Minibinder design against a nucleotidyltransferase family protein from Lentilactobacillus hilgardii

This site asks a small protein to cover a chemically mixed surface. Strand edges need backbone hydrogen-bond partners, nonpolar patches need shielding from water, and charged side chains lie among them, costly to bury unless paired. The target was a nucleotidyltransferase family protein from Lentilactobacillus hilgardii, possibly a single domain of it, and the binder was a 77-residue miniprotein. All structures and effects on binding described here were predicted by computer, and none was measured in a laboratory.

Target sequence: MASVKPSTYKLINDVDVVYFDPQRPRNDDQIIQASLIKRMPDYQWQVKNEAYMHHYDFKDAPKFTSIEDAISHFVETPTCIGAYLKGDDIEIIAPYGLTDLIQLKCQPIPMFQNNKTCLSIYQNRIQRKNWKKRWPNLAIINS

Starting binder: MEKIKIPKELVSTRFLDLLKEADEVARKEGVSDVYIIPITTDGAAYDKKTGKLYLYVKTKNEVRIVAVIDFKKAKLN

The two are predicted to dock like this:
Amino acid sequence: MASVKPSTYKLINDVDVVYFDPQRPRNDDQIIQASLIKRMPDYQWQVKNEAYMHHYDFKDAPKFTSIEDAISHFVETPTCIGAYLKGDDIEIIAPYGLTDLIQLKCQPIPMFQNNKTCLSIYQNRIQRKNWKKRWPNLAIINS
Amino acid sequence: MEKIKIPKELVSTRFLDLLKEADEVARKEGVSDVYIIPITTDGAAYDKKTGKLYLYVKTKNEVRIVAVIDFKKAKLN
Repeated sequence: MASVKPSTYKLINDVDVVYFDPQRPRNDDQIIQASLIKRMPDYQWQVKNEAYMHHYDFKDAPKFTSIEDAISHFVETPTCIGAYLKGDDIEIIAPYGLTDLIQLKCQPIPMFQNNKTCLSIYQNRIQRKNWKKRWPNLAIINS
Repeated sequence: MEKIKIPKELVSTRFLDLLKEADEVARKEGVSDVYIIPITTDGAAYDKKTGKLYLYVKTKNEVRIVAVIDFKKAKLN
């Protein structure tokens, strides 16, 4: 893992932007996304209001209560990390810590580990996302 | 919930620019707090020697470094 150069990695240009505002129309995502694409067209901006995303994996799931709650329900440990501006600095929220990301390790969050149905959601997501092709050095933990 | 403050000096100019643009555009629409999810954004590589995580984006004609996050210095804060 030491000394990695940009030209040796297969990169993606998706930029996932999330926020949480249950008082806003869902369509505001598309407006913000279109403006970002216009400003910086080299990136595939994707904007989502997490107040509307609670049924993505579970049809009967309760609404999220905050952005932190929503991010803690992303399926794999490296995706449960959000970065945002706090004044002049950057703040990272990491419900499950940064160790897995630093080690390039991908595993299901605890909620998805001890239930056969939940684990299959993780496994299907890993197949659909094909993380290994995008990050060959990422260690995928299947269980 | 773990929250980690990373001073802007420890983050690449490009990742900071992405956050600033997302924040500015969202704020014009009345959204005050937006987050970028780093792992889905870029390819990633961790350099144990320097303690730096490098995030990259490929455009049509070049590979761009999007973020450098210095975890050794961030741990000291």

In the starting model, the binder's first strand paired with the backbone of target Ile90, Ile92 and Ala94. Its first helix lay against target Leu36, Met40 and Leu85, and the following loop ran alongside target Asp16 and Val18. Each variant was made from the best design so far and compared with it. Mutations always refer to the binder.

Glu2→Leu + Thr40→Ile + Tyr56→Val was expected to leave affinity about the same, and the starting design was kept. On the first strand, Leu2 preserved the backbone hydrogen bond to target Ala94 and added packing against target Gly97 and Leu98. In the loop, Ile40 gave up threonine's hydrogen bond to target Asp16 while still touching it. Position 56 had no steady contact before or after. The extra nonpolar contact may have offset the lost polar one.

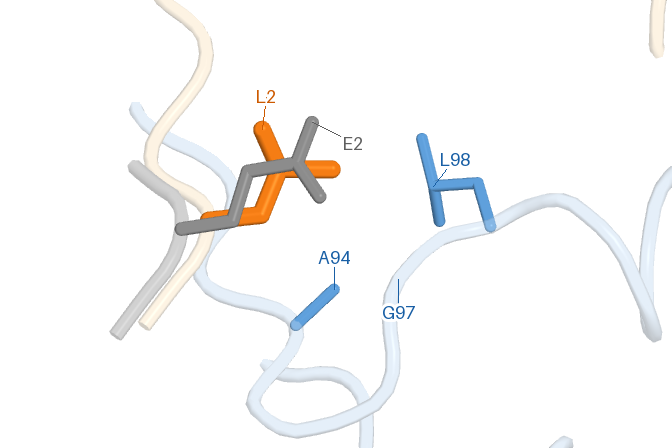
Glu2→Leu beside target Ala94, Gly97 and Leu98, with the old side chain in gray, the new one in orange and target residues in blue. These views use one predicted model apiece and draw its polar contacts as dashes; the discussion ignores those that don't recur across predictions.

Glu29→Pro + Tyr35→Pro + Thr41→Val + Tyr46→Gln was expected to reduce affinity and was set aside. The binder shifted on the target. Its loop residue Tyr35 had hydrogen-bonded through its backbone to target Val18 and packed against target Ile67, Tyr84 and Ile93, whereas Pro35 only grazed target Tyr19. Proline lacks a backbone NH, which plausibly broke the pairing. At the end of the first helix, Pro29 lost glutamate's contacts with target Arg24, Ile31 and Ile32, and Gln46 left target Ile102, so the cause could not be narrowed to one mutation.

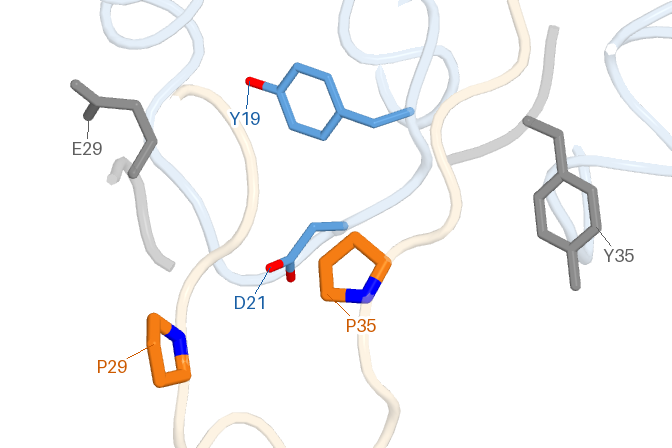
Tyr35→Pro and Glu29→Pro with target Tyr19 and Asp21, the old binder laid onto the new pose.

With Ile37→Glu + Thr59→Tyr + Ile65→Trp, affinity was expected to fall, so the starting design remained. In the loop, Glu37 kept the backbone bond to target Asp16 but lost isoleucine's packing on target Val18, Ile71 and Thr79. It also put a negative charge beside that aspartate, and repulsion was a likely cost. Tyr59 gained a hydrogen bond to target Asp42, while Trp65 made no lasting contact.

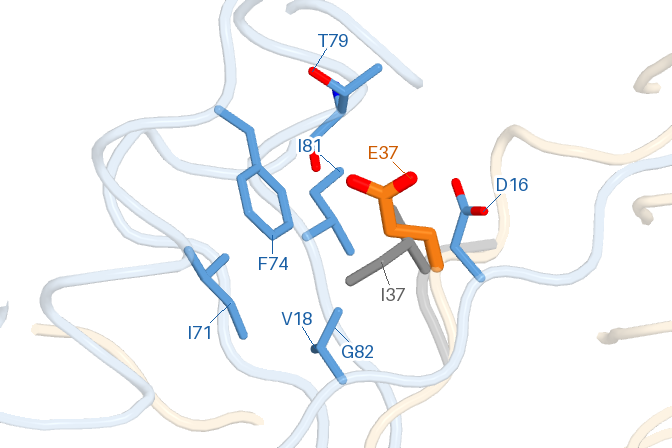
Ile37→Glu among target Asp16, Val18, Ile71, Phe74 and Thr79.

Lys3→Arg + Leu19→Phe + Ala45→Phe was expected to make little difference to affinity and was not adopted. Arg3, on the first strand, formed salt bridges with target Glu68 and Glu91. Phe19, in the first helix, extended leucine's contacts with target Leu85 and Ile90 to Ala83 and Tyr84. However, binder Phe15, Lys20 and Ala22 each lost a contact, suggesting that packing had merely been redistributed. Phe45 found no steady partner.

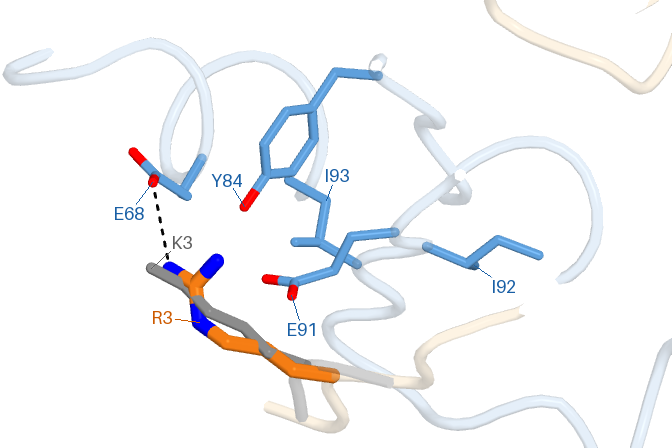
Lys3→Arg near target Glu68, Glu91 and Ile93.

Val11→His + Ala26→Ile + Ala44→Tyr + Val57→Ile was expected to reduce affinity greatly and was dropped. Every substitution added bulk. His11 touched target Asp89 as well as Ile90, Tyr44 on the second strand packed against target Leu101 and Trp135, and Ile57 reached target Tyr43. Ile26 still only brushed the target. Binder Lys3, Ala22 and Glu29 lost some packing, but the contacts did not explain so large a decline.

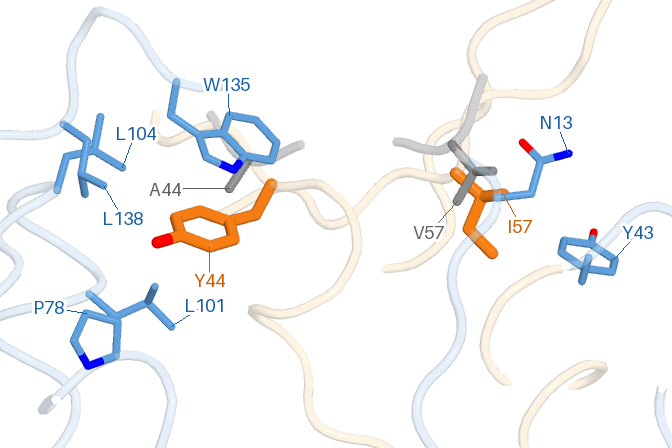
Val57→Ile and Ala44→Tyr with target Asn13, Tyr43, Leu101 and Trp135.

For Lys5→Ser + Arg64→Thr + Ile65→Val, expected affinity was essentially unchanged, and the starting design stayed in place. On the first strand, Ser5 replaced lysine's packing against target Asp89 with a hydrogen bond, apparently an even exchange. Positions 64 and 65, on the fourth strand, had no steady target contact in either design.

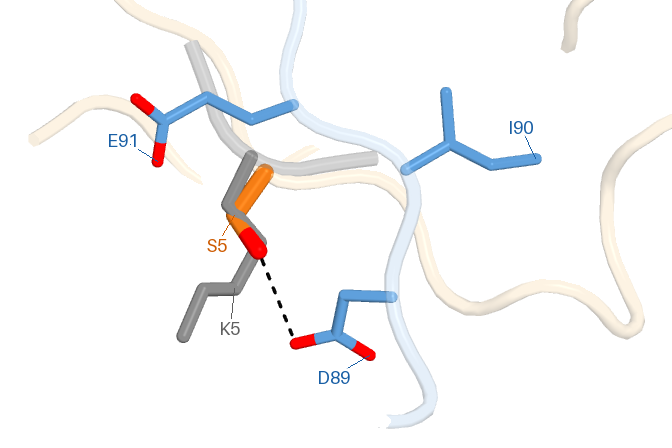
Lys5→Ser beside target Asp89, Ile90 and Glu91.

Ile4→Val + Tyr35→Pro + Ile37→Gln + Gly43→Leu was expected to reduce affinity sharply and was rejected. The binder could not be placed reliably, so its new contacts were unknown. The original residues at 4, 35 and 37 had paired with the backbone of target Ile92, Val18 and Asp16, respectively. Proline at 35 was again a reasonable suspect, though not an isolated one.

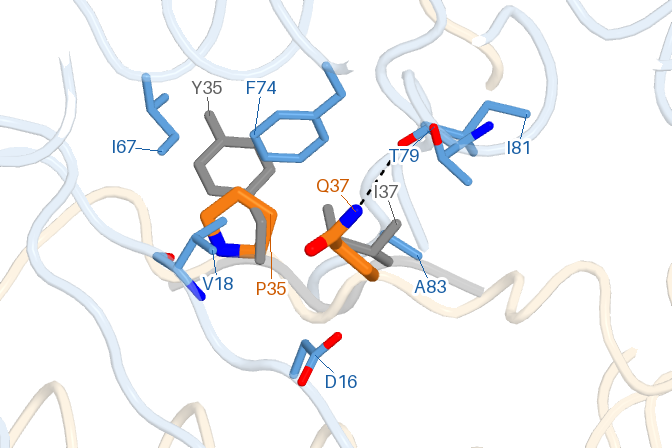
The sites of Tyr35→Pro and Ile37→Gln, with target Asp16, Val18, Ile67 and Phe74.

Glu21→Ala + Thr40→Phe + Asp42→Asn + Tyr46→Phe was expected to bind about as well as the starting design and was not carried forward. Ala21 surrendered the helix's salt bridge from that position to target Arg39. Phe40 exchanged the hydrogen bond to target Asp16 for packing that extended to target Phe74 and Thr79. The backbone bond at 42 moved from target Trp135 to Arg134, and Phe46 stayed on target Ile102. Gains and losses seemed to balance.

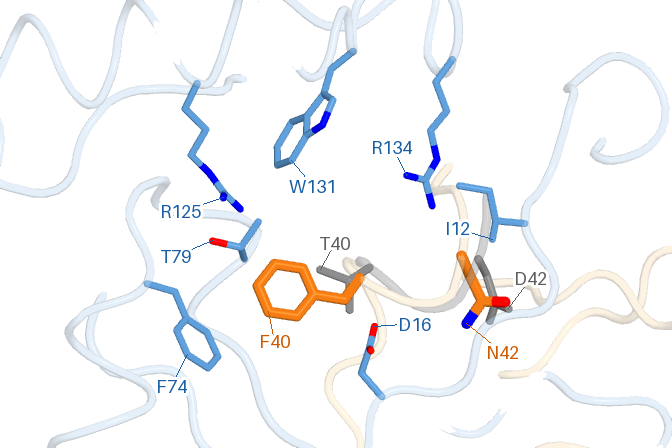
Thr40→Phe and Asp42→Asn with target Asp16, Phe74, Thr79 and Arg134.

Tyr35→Phe + Ile37→Arg + Gly43→Asn was expected to enhance affinity greatly, and this variant became the best design so far. Arg37 kept the backbone bond to target Asp16 and added a salt bridge to it, while still packing on target Val18 and Phe74. Arginine's long aliphatic stem and positive tip suit such a mixed spot. Phe35 retained the bond to target Val18 and the packing on target Ile67, Tyr84 and Ile93, and Asn43 only skimmed the target. The contrast with Glu37 suggested that charge pairing mattered, although arginine was never tested alone.

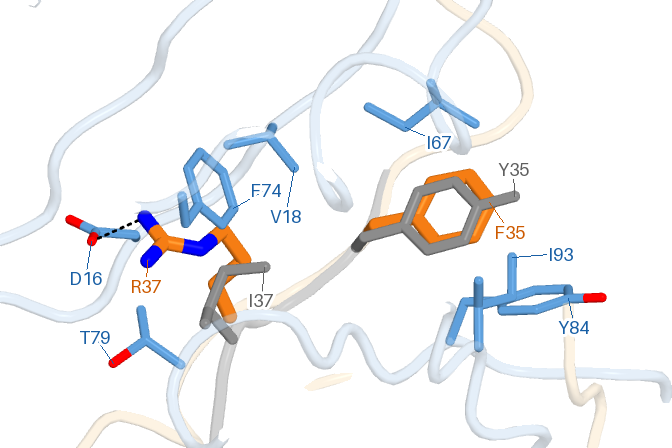
Tyr35→Phe and Ile37→Arg among target Asp16, Val18, Ile67, Phe74, Tyr84 and Ile93.

Ile39→Ser + Ala45→Phe + Tyr56→Val was expected to lower affinity a great deal and was discarded. In the loop, Ile39 had packed against target Ile81 and Leu101, and Ser39 offered only a hydrogen bond to the backbone of target Pro78. Phe45 touched target Trp135, as alanine had. Tyr56 had by now engaged target Val4, Lys5, Pro6 and Trp135, and valine lost all of this. Either loss of packing could have contributed.

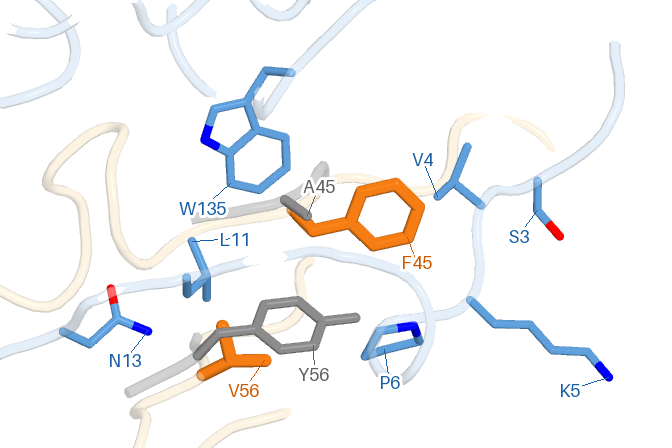
Tyr56→Val and Ala45→Phe with target Val4, Lys5, Pro6 and Trp135.

A large reduction in affinity was expected from Ile39→Ser + Thr41→Asp + Ala45→Phe, which was not kept. Ser39 again lost target Ile81 and Leu101. Further along the loop, Asp41 traded threonine's hydrogen bonds to target Glu76, Thr79 and Trp135 for a salt bridge with target Lys129, and it came close to the like-charged target Asp14. Phe45 remained on target Trp135. Since Tyr56 was intact this time, suspicion grew around the small polar residue at 39.

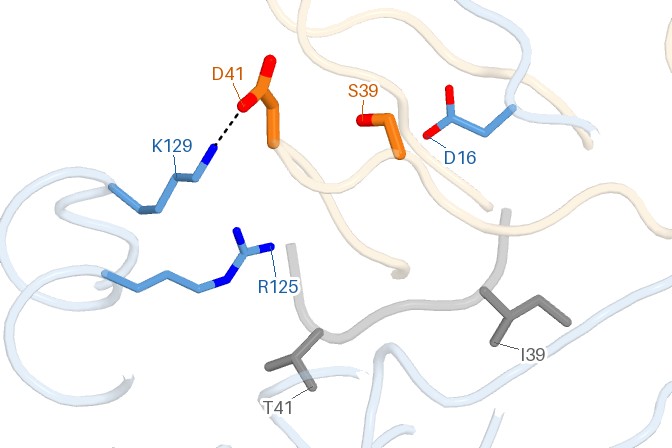
Thr41→Asp and Ile39→Ser with target Asp16, Arg125 and Lys129, the old binder laid onto the new pose.

Ile4→Leu + Thr41→Asp + Ala45→Phe + Leu55→Gln was expected to enhance affinity, making it the new best design so far. Asp41 again paired with target Lys129, and Phe45 lay on target Trp135. Leu4 kept its backbone bond to target Ile92 and its packing on target Leu98, while nearby binder Met1 and Glu2 gained hydrogen bonds to the backbone of target Pro95 and Leu98. Gln55 had no steady contact. Asp41 and Phe45 were thus acceptable in a design that retained Ile39, further implicating serine in the preceding variant, though the source of this gain was unresolved.

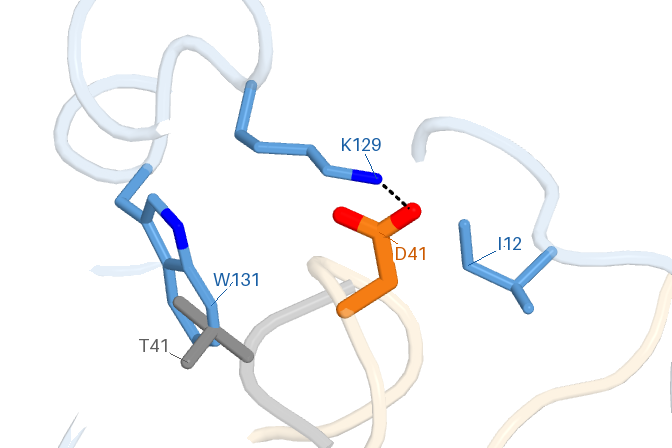
Thr41→Asp with target Ile12, Lys129 and Trp131, the old binder laid onto the new pose.

Leu19→Gln + Val25→Ala + Asn43→Gly + Lys58→Leu was expected to reduce affinity severely and was abandoned. No dependable binding position emerged. In the first helix, Leu19 had covered target Tyr84, Leu85 and Ile90, and Val25 had met target Ile32, Leu36 and Arg39. Making one polar and the other smaller plausibly weakened the helix's nonpolar face. Asn43 and Lys58 had made only glancing contact, but could not be ruled out.

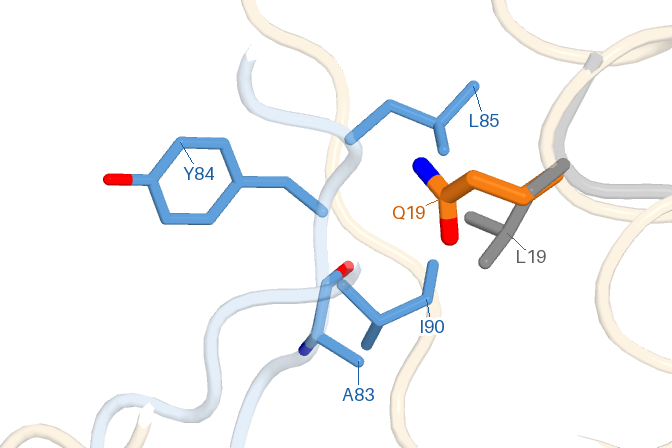
The site of Leu19→Gln, with target Ala83, Tyr84, Leu85 and Ile90.

Arg37→Gln + Ile39→Ser + Thr40→Phe was expected to weaken affinity markedly and was passed over. The binder moved, and neutral Gln37 lost the salt bridge to target Asp16. Ser39 gave up isoleucine's packing on target Pro78, Thr79, Ile81, Leu101 and Trp131. Phe40 left target Asp16 for much of that same patch, yet the ring evidently did not make up for the combined losses.

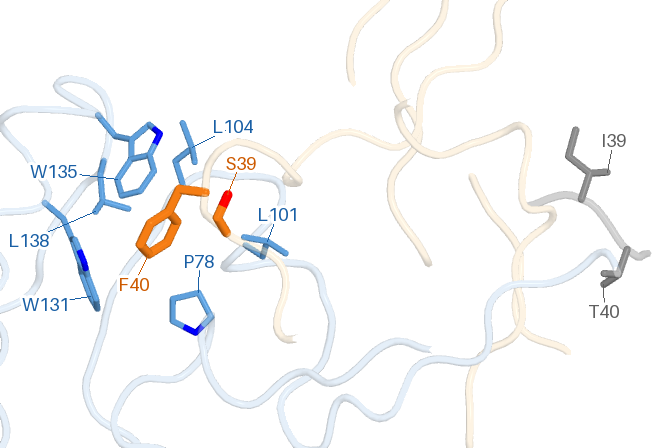
Thr40→Phe and Ile39→Ser with target Pro78, Leu101, Trp131 and Trp135, the old binder laid onto the new pose.

Glu21→Asp + Phe35→Ile + Arg64→Phe was expected to leave affinity roughly level, so the best design so far stood. The shorter Asp21 still formed a salt bridge with target Arg39. Ile35 kept the backbone bond to target Val18 and the packing on target Ile67 and Tyr84, suggesting that a ring was not required. Arg64 had come to contact target Asp42 and Tyr43, and Phe64 lost both with no evident net cost.

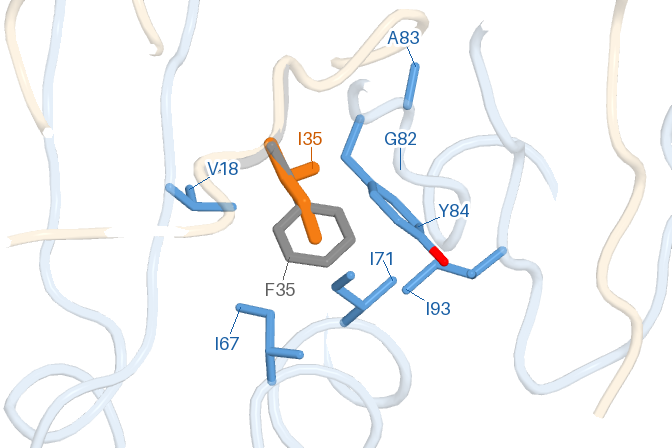
Phe35→Ile among target Val18, Ile67, Gly82, Tyr84 and Ile93.

Glu2→Ile + Lys3→Asn + Ala44→Phe + Tyr56→Phe was expected to reduce affinity steeply and was not retained. Ile2 stayed paired with target Ala94 but lost glutamate's hydrogen bond and packing at target Leu98, and Asn3 no longer reached target Ile93. Phe44 lost alanine's backbone bond to target Trp135, while Phe56 gained packing on target Pro6 and Tyr9. A loosened first strand, excess bulk at 44, or both may have been responsible.

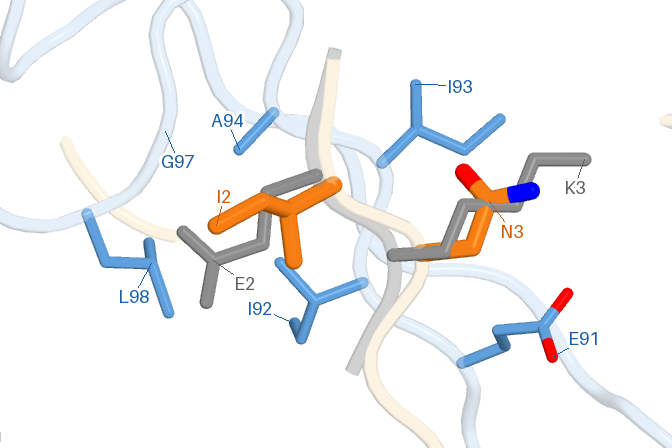
Glu2→Ile and Lys3→Asn beside target Glu91, Ile93, Ala94, Gly97 and Leu98.

The best design overall carried Ile4→Leu + Tyr35→Phe + Ile37→Arg + Thr41→Asp + Gly43→Asn + Ala45→Phe + Leu55→Gln. It was expected to have far higher affinity than the starting design, and its interface was predicted with confidence.

Final binder: MEKLKIPKELVSTRFLDLLKEADEVARKEGVSDVFIRPITDDNAFYDKKTGKLYQYVKTKNEVRIVAVIDFKKAKLN

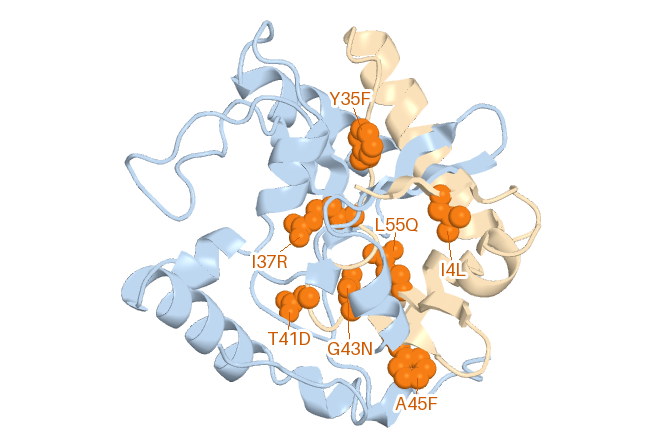
The final complex, with the target in pale blue, the binder in pale orange and side chains that differ from the start as orange spheres.

The predictions favored a binder that paired its backbone with the target in two regions: binder positions 2, 4 and 6 along target Ala94, Ile92 and Ile90, and positions 35 to 37 along target Val18, Ala83 and Asp16. Within that loop, they favored a sizeable nonpolar residue at 35, arginine at 37 against target Asp16, and isoleucine at 39 on the patch around target Ile81 and Leu101. The first helix appeared to need nonpolar side chains at 19 and 25. Aspartate at 41 suited target Lys129, while positions 21, 40 and 64 tolerated varied side chains in some combinations. Because mutations always came in groups, these preferences remained inferences. The predictions argued against proline at 35, glutamate or glutamine at 37, serine at 39, aromatic rings at 44, and stripping the helix of its nonpolar face.